Biochemist: Our binder is a nanobody that covers a mostly helical face of a GIY-YIG domain-containing protein from Alphaproteobacteria. Here are both sequences.
Target: MSGQTAFWFKLVVPEGIDLSRPGIYQWTIEGVGTYIGQSRNLRSRLREYDNNVRKLAAGLPYRKSKPYAFRAVHRELHAAKSSGAEITVTILENCGLKELNARERFWIAARATLNGPHTAR
Starting nanobody: EVQLVESGGGLVQAGGSLRLSCAASGSTSNIDVMGWYRQAPGKQRVVVASINRSGIALYSNSVKGRFTISRDNAKNTVYLQMNSLKPEDTAVYYCWLLTKSNKQYWGQGTQVTVSS

The two are predicted to dock like this:
Amino acid sequence: MSGQTAFWFKLVVPEGIDLSRPGIYQWTIEGVGTYIGQSRNLRSRLREYDNNVRKLAAGLPYRKSKPYAFRAVHRELHAAKSSGAEITVTILENCGLKELNARERFWIAARATLNGPHTAR
Amino acid sequence: EVQLVESGGGLVQAGGSLRLSCAASGSTSNIDVMGWYRQAPGKQRVVVASINRSGIALYSNSVKGRFTISRDNAKNTVYLQMNSLKPEDTAVYYCWLLTKSNKQYWGQGTQVTVSS
């Protein structure tokens, strides 16, 4: 994260993480569960989440060419934000581009993609 | 609060073996993922191996087939068996863990030096 713009969600960046690099992240949504994701550029992915949920809240289209193509995770985050749930994204690790899929699977297995009652296999 | 203590580092000739151990103490009930990182002089700290509570392990490409990570959940201890050591394995090796609440803890590091 750079600049002065604050994200609408809580961001946790452990020591040694470089947001300009690829990595694995976890959304923790109070009362809903957890999601594990990956990105080739963590900073860009964080901005994407920030912008798309703001668009949903404002009734704005995803893009001119695809006005309704918000991903399910965007809609889930928007619903949780609207209900006042605590929403946090934690960066779990940086890794190489060729390792993204394997490391995402490792973290899904470790976390079962949910926290507490929403933990799935 | 969790404390990590590494042991087992040292000087070894190329082709040799070392076994690293790391014991976690303190508030250990929430430990989830454990692993090993290393940092060679002038380089970034990078992952070597990770292991979850179920024993599923993942290795960096540079150590696959040579290193084996294991853990003893009852002792809250993670091990790294390092075989067929090469000079490029020379680094400070750090024990690392992540709790279920995403708190990260690091050991102080143990030096591994592989001479040719």
What does that surface offer, and how does the nanobody meet it?

Structural biologist: It offers two exposed aromatics, F106 and W107, set among arginines, with a strand edge close by. Everything I say about structure or binding comes from computed prediction; none of it has been measured. Residues are counted straight along each chain, not in an antibody numbering scheme.

In CDR1, the nanobody's D32 forms a salt bridge with target R111, and V33 sits against F106 and W107. In CDR2, S50 hydrogen-bonds to R103 and touches F106, N52 also touches F106, and L58 covers A102, R103 and F106. In CDR3, W96 and L98 lie against W107, the backbone of T99 hydrogen-bonds to R111, and N102 touches T90 and hydrogen-bonds to R111. From the framework, V47 rests on R103 and Q44 hydrogen-bonds to R21. This nanobody is our first reference.

Biochemist: Take two CDR2 mutations together, N52→I and L58→M. Could they boost the avidity of the binder for the target?

Structural biologist: No, they likely reduce binding, and by a large margin. N52 touches F106 in the reference, and L58 spans A102, R103 and F106. For the mutant, the model can't settle on a clear placement, so the new contacts can't be read. M is about as greasy as L, and I is greasier than N, so the old contacts alone don't explain the drop. The reference stays.

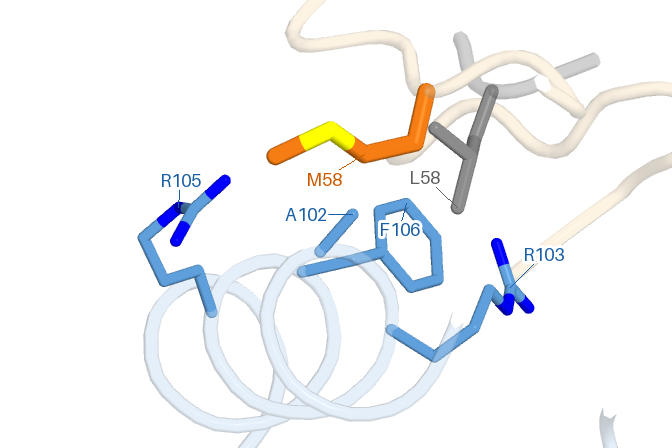
Close-up of L58→M near target residues A102, R103, R105 and F106, with the old side chain gray, the new one orange and the target's residues blue. Only one of the repeated predictions is pictured each time, with dashes for its possible hydrogen bonds; only those that persist from model to model count as bonds in the text.

Biochemist: Next is a triple mutant: D32→S and V33→A in CDR1, with L58→T in CDR2. Is it predicted to bind the target more strongly?

Structural biologist: No, it appears to bind much more weakly. The reference has D32 paired with R111, V33 against F106 and W107, and L58 over A102, R103 and F106. The mutant's own contacts are unresolved. S carries no charge to offer R111, and A and T give less greasy surface than V and L, which probably contributes. The three changes can't be separated, and none is kept.

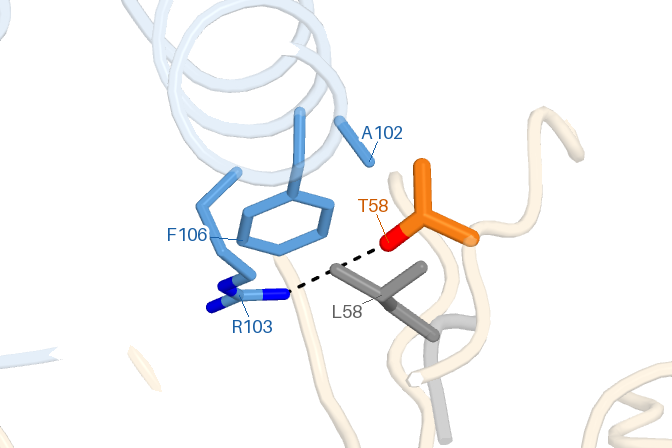
Close-up of L58→T near target residues A102, R103 and F106.

Biochemist: I hope you don't mind my asking, but do D32→E in CDR1, S50→D in CDR2 and L98→F in CDR3, made together, reduce how well the binder holds onto the target?

Structural biologist: Yes, the predicted hold is greatly reduced. The positions start with a salt bridge to R111 from D32, a hydrogen bond to R103 from S50, and contact with W107 from L98. No dependable placement emerges for the mutant. On charge alone, E32 could still suit R111 and D50 could suit R103, so the contacts leave this result unexplained. We return to the reference.

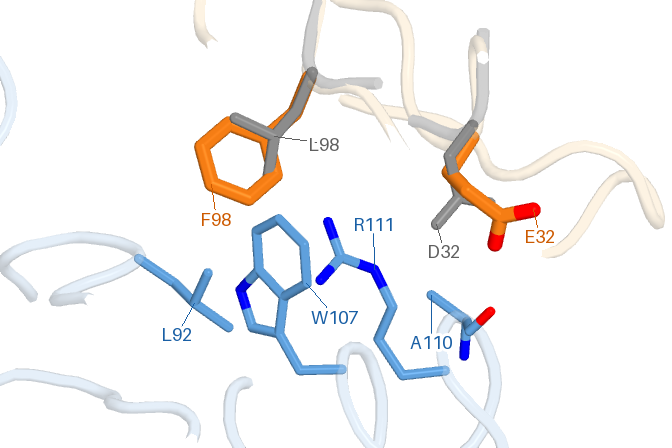
Close-up of L98→F and D32→E, with the mutant laid onto the earlier design's pose, near target residues L92, W107, A110 and R111.

Biochemist: Now a single mutation in CDR1, V33→I. Where does this mutant land relative to the reference?

Structural biologist: Below it, by prediction, though the loss is plain rather than large. V33 touches F106 and W107, and the model gives no trustworthy view of what I33 does instead. I is slightly larger and just as greasy, so one possibility is that these surroundings have little room for the extra bulk. V33 stays in the reference.

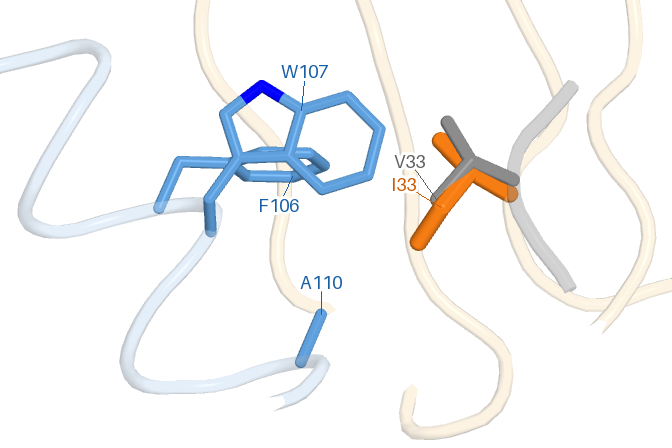
Close-up of V33→I near target residues F106, W107 and A110.

Biochemist: I was wondering whether you might tell me if N52→T and L58→A in CDR2, plus L98→G in CDR3, make this a weaker binder of the target.

Structural biologist: Yes, a much weaker binder is predicted. N52 touches F106, L58 covers A102, R103 and F106, and L98 meets W107. The mutant's interface can't be resolved. A has far less greasy surface than L, and G has no side chain to set against W107, so lost hydrophobic cover is a reasonable inference. How the damage divides among the three is unknown, and all are dropped.

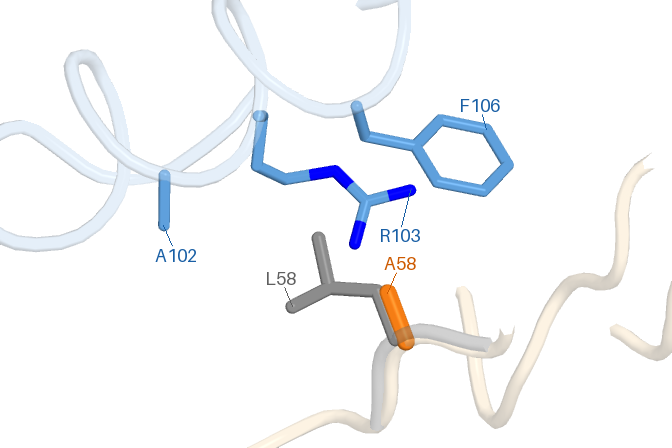
Close-up of L58→A, with the mutant laid onto the earlier design's pose, near target residues A102, R103 and F106.

Biochemist: Here is another single mutation, N102→G in CDR3. Would it hurt how this binder sticks to the target?

Structural biologist: Yes, it's predicted to hurt badly. N102 touches T90 and hydrogen-bonds to R111, and the model finds no reliable placement once it is replaced. G has no side chain to do either job, which probably explains much of the loss. Because nothing else changes, the result belongs to this mutation alone. N102 stays.

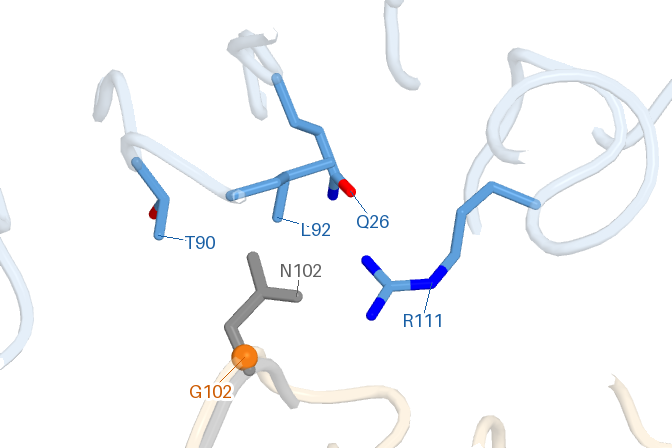
Close-up of N102→G, with the mutant laid onto the earlier design's pose, near target residues Q26, T90, L92 and R111.

Biochemist: Could V33→Y in CDR1, L58→A in CDR2 and T99→D in CDR3 together boost the avidity of the binder for the target?

Structural biologist: No, they likely reduce binding, again by a large margin. In the reference, V33 meets F106 and W107, L58 covers A102, R103 and F106, and T99 reaches R111 through its backbone. The mutant's contacts stay undefined. A58 gives up greasy surface, which may be part of the cause. The acid at 99 might look attractive beside R111, but any benefit doesn't rescue the set. The reference is unchanged.

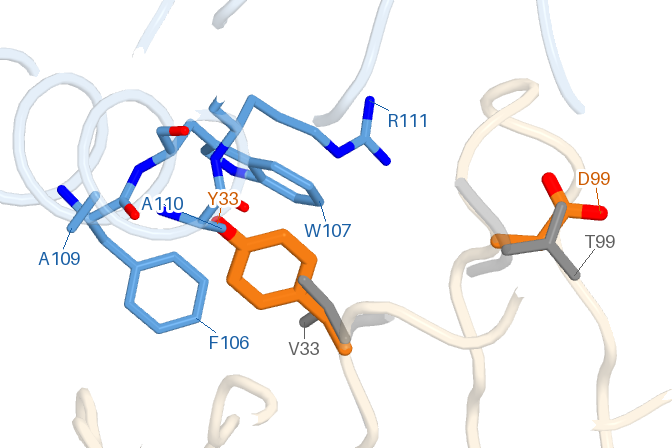
Close-up of V33→Y and T99→D, with the mutant laid onto the earlier design's pose, near target residues F106, W107, A109, A110 and R111.

Biochemist: The next mutant combines V33→M in CDR1 with I56→L and L58→P in CDR2. Is it predicted to bind the target more strongly?

Structural biologist: No, it appears to bind far more weakly. V33 touches F106 and W107, I56 only grazes F106, and L58 covers A102, R103 and F106. The model can't say where the new side chains go. P is smaller than L and stiffens the backbone, so it may cover the helix poorly, but the mutations aren't tested apart. None is carried forward.

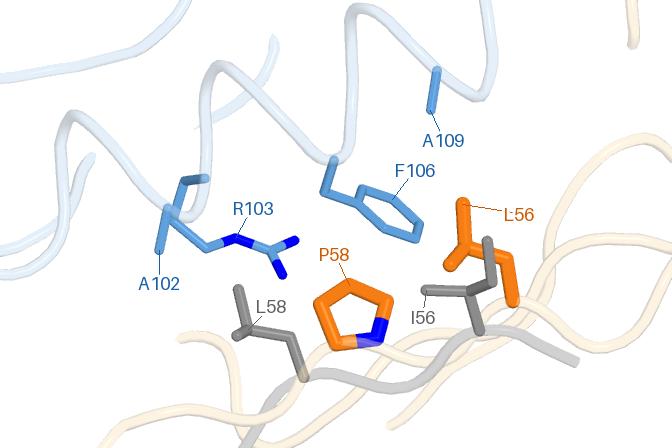
Close-up of L58→P and I56→L near target residues A102, R103, F106 and A109.

Biochemist: I hope you don't mind my asking, but do S50→Y in CDR2 and L98→I in CDR3 reduce how well the binder holds onto the target?

Structural biologist: No, the hold becomes firmer, by prediction. S50's hydrogen bond to R103 is gone, but Y50 gains one to E93 and lies against E93, F106 and W107. I98 keeps the contact with W107. Y brings both an aromatic ring and a hydroxyl, which plausibly suits a patch holding aromatics and an acid. The two mutations arrive together, so neither earns sole credit. Both enter the new reference.

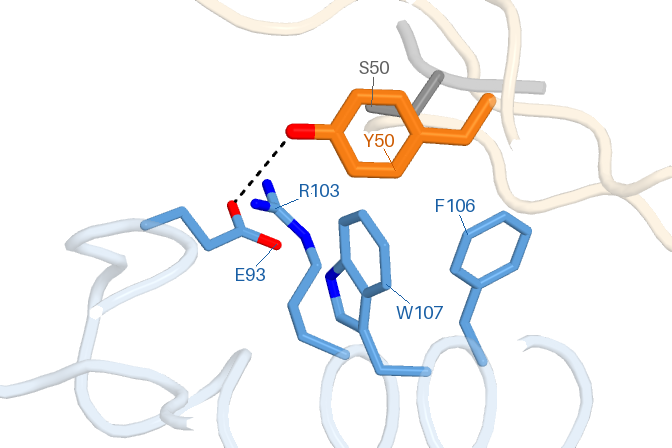
Close-up of S50→Y near target residues E93, R103, F106 and W107.

Biochemist: On that new reference, try D32→E in CDR1 with L58→G in CDR2. Where does the mutant land?

Structural biologist: Far below it, by prediction. D32 contacts R111 and forms a salt bridge with it, while L58 covers A102, R103 and F106. Neither new residue can be placed reliably. G58 has no side chain to cover that area, a likely part of the loss. E keeps the negative charge on a longer side chain, and its own effect remains unclear. D32 and L58 stay.

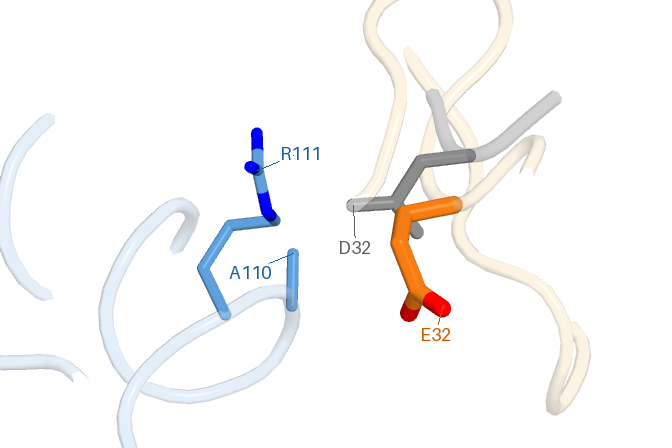
Close-up of D32→E near target residues A110 and R111.

Biochemist: V33→I in CDR1 can be tried again, now with Y50 and I98 in place. I was wondering whether you might tell me if it makes this a weaker binder of the target.

Structural biologist: Not weaker; stronger, in fact, according to the prediction. I33 keeps V33's contacts with F106 and W107, and elsewhere I56 now rests on F106 and Q104 touches P14. The extra greasy surface may help here. The same mutation was predicted to be harmful beside S50 and L98, so its value depends on its neighbors, though the contacts don't show exactly how. I33 joins the reference.

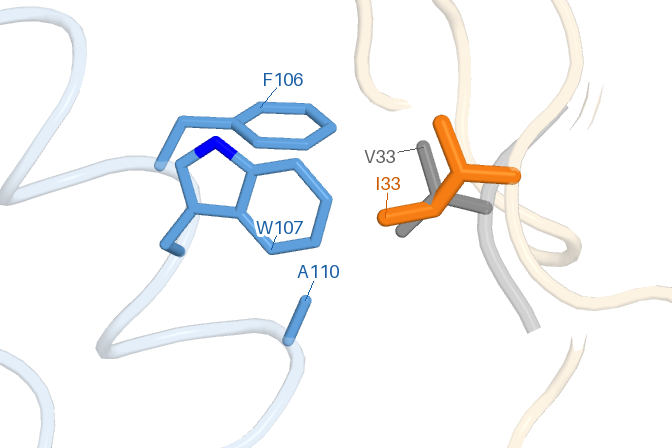
Close-up of V33→I near target residues F106, W107 and A110.

Biochemist: Would Y50→I in CDR2, combined with T99→E and Q104→L in CDR3, hurt how this binder sticks to the target?

Structural biologist: Yes, it's predicted to hurt severely. In the current reference, Y50 hydrogen-bonds to E93 and W107 and lies against E93 and F106. T99 contributes its backbone bond to R111, and Q104 touches P14. The mutant has no clear interface to compare. I can't hydrogen-bond through its side chain, so losing Y50's polar contacts may matter, but the other two changes blur the picture. The reference stands.

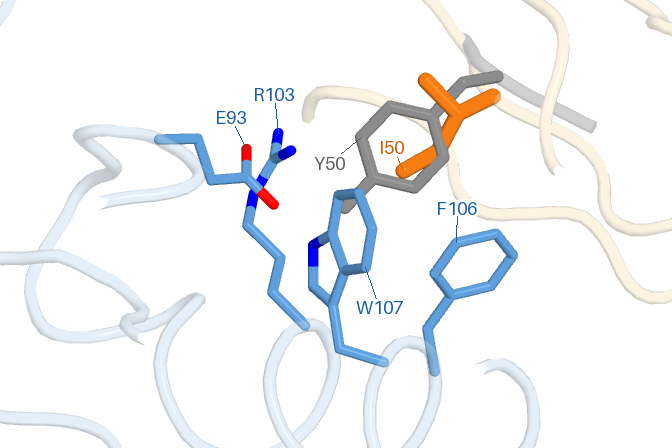
Close-up of Y50→I near target residues E93, R103, F106 and W107.

Biochemist: Two CDR3 mutations come next, T99→W and N102→H. Could they boost the avidity of the binder for the target?

Structural biologist: No, they likely reduce binding sharply. T99 uses its backbone to bond R111, while N102 touches T90 and bonds R111 as well. The replacements' contacts can't be determined. W is much bulkier than T, and H is larger than N, so crowding is a fair guess, though not one the contacts can confirm. Both original residues remain.

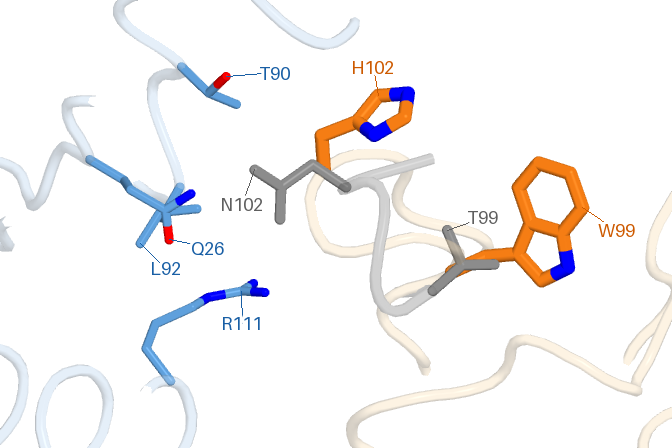
Close-up of N102→H and T99→W near target residues Q26, T90, L92 and R111.

Biochemist: Consider I33→V in CDR1 with Y50→I in CDR2. Is this mutant predicted to bind the target more strongly?

Structural biologist: No, it appears to bind much more weakly, and this time the interface is readable. V33 still touches F106 and W107. I50 keeps only F106, losing the contact with E93 and the hydrogen bonds to E93 and W107. Since V33 preserves its contacts, the lost polar contacts at 50 are the likelier main cause, although the mutations were made together. I33 and Y50 stay.

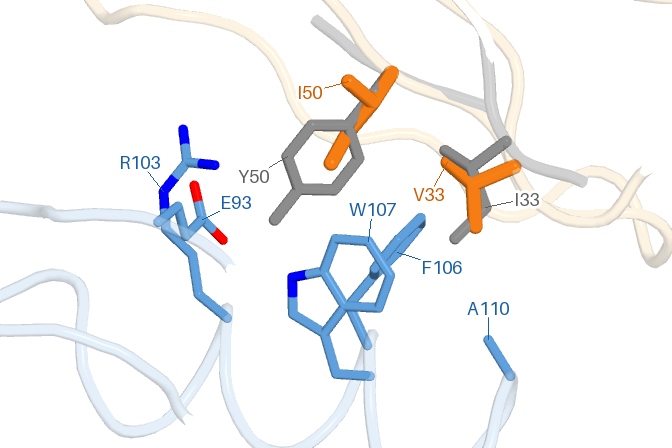
Close-up of Y50→I and I33→V near target residues E93, R103, F106, W107 and A110.

Biochemist: I hope you don't mind my asking, but do I33→L in CDR1 and Y50→W in CDR2 reduce how well the binder holds onto the target?

Structural biologist: Yes, the predicted hold is strongly reduced. I33 meets F106 and W107, and Y50 bonds E93 and W107 while touching E93 and F106. The model reaches no firm placement for the pair. W is aromatic but larger than Y and lacks its hydroxyl, so it may not replace Y's mixed role. L33 could share the blame. Neither is adopted.

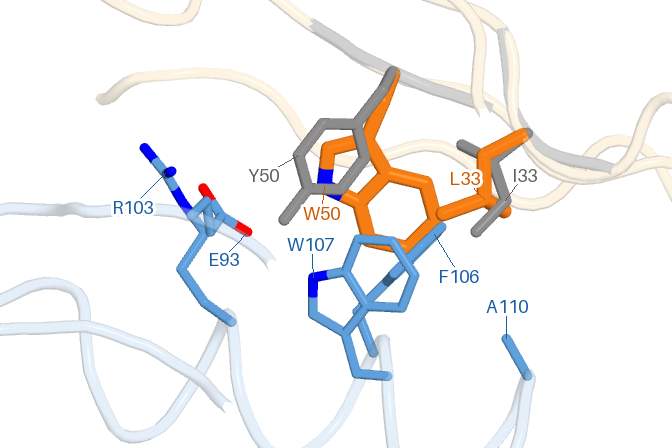
Close-up of Y50→W and I33→L, with the mutant laid onto the earlier design's pose, near target residues E93, R103, F106, W107 and A110.

Biochemist: Now three CDR2 mutations, N52→S, S54→D and L58→Y. Where does this mutant land relative to the reference?

Structural biologist: Above it, by prediction. Y58 keeps L58's contacts with A102, R103 and F106 and adds hydrogen bonds to E99 and R103. S52 still touches F106, and position 54 has no steady target contact before or after. Elsewhere, I56 gains A109 while Q104 loses P14. Y58's added polar contacts are the most visible gain, but the three mutations aren't separated. All three are carried forward.

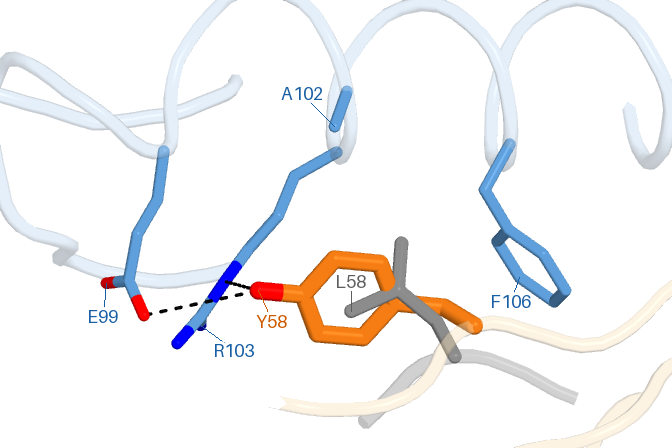
Close-up of L58→Y near target residues E99, A102, R103 and F106.

Biochemist: So that mutant is the overall best. What does it contain?

Structural biologist: Relative to the start, it carries V33→I, S50→Y, N52→S, S54→D, L58→Y and L98→I, and it is predicted to bind far better.
Final nanobody: EVQLVESGGGLVQAGGSLRLSCAASGSTSNIDIMGWYRQAPGKQRVVVAYISRDGIAYYSNSVKGRFTISRDNAKNTVYLQMNSLKPEDTAVYYCWLITKSNKQYWGQGTQVTVSS

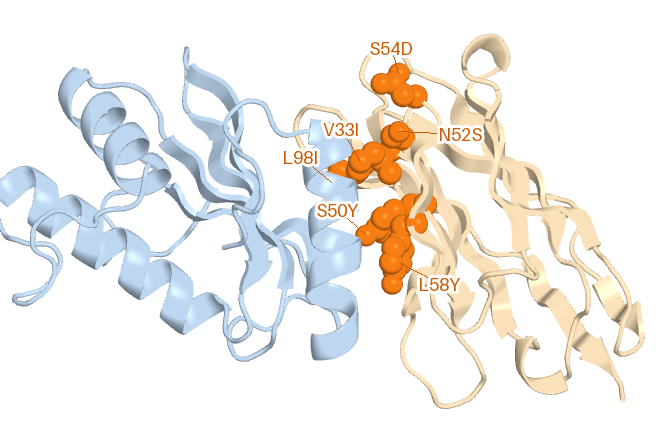
The whole final complex, with the target pale blue, the binder pale orange and the side chains that differ from the start shown as orange spheres.

Biochemist: What, then, does this target want from a binder?

Structural biologist: The predictions favor greasy and aromatic cover over F106 and W107, edged with well-placed polar groups. Position 50 favors Y, which touches aromatics and bonds E93 and W107; I, W and D all appear in failed combinations. Position 58 favors a sizeable side chain that covers A102, R103 and F106. Y adds bonds to E99 and R103, while A, G, T and P, and even the larger M, occur only in losing sets.

At 33, V or I suits F106 and W107, with I favored only once Y50 and I98 are present. At 98, L and I both serve against W107, while F and G appear only in sets that lose. Position 52 accepts N or S against F106.

Around R111, keep D32 for its charge, T99 for its backbone bond and N102 for its side chain. Only N102 has clean support, from the single change to G; the warnings against replacing D32 or T99 come from combinations. Above all, avoid stripping side chains from this interface, and don't assume that a similar residue will do the same job, or that a mutation rejected in one setting will fail in another.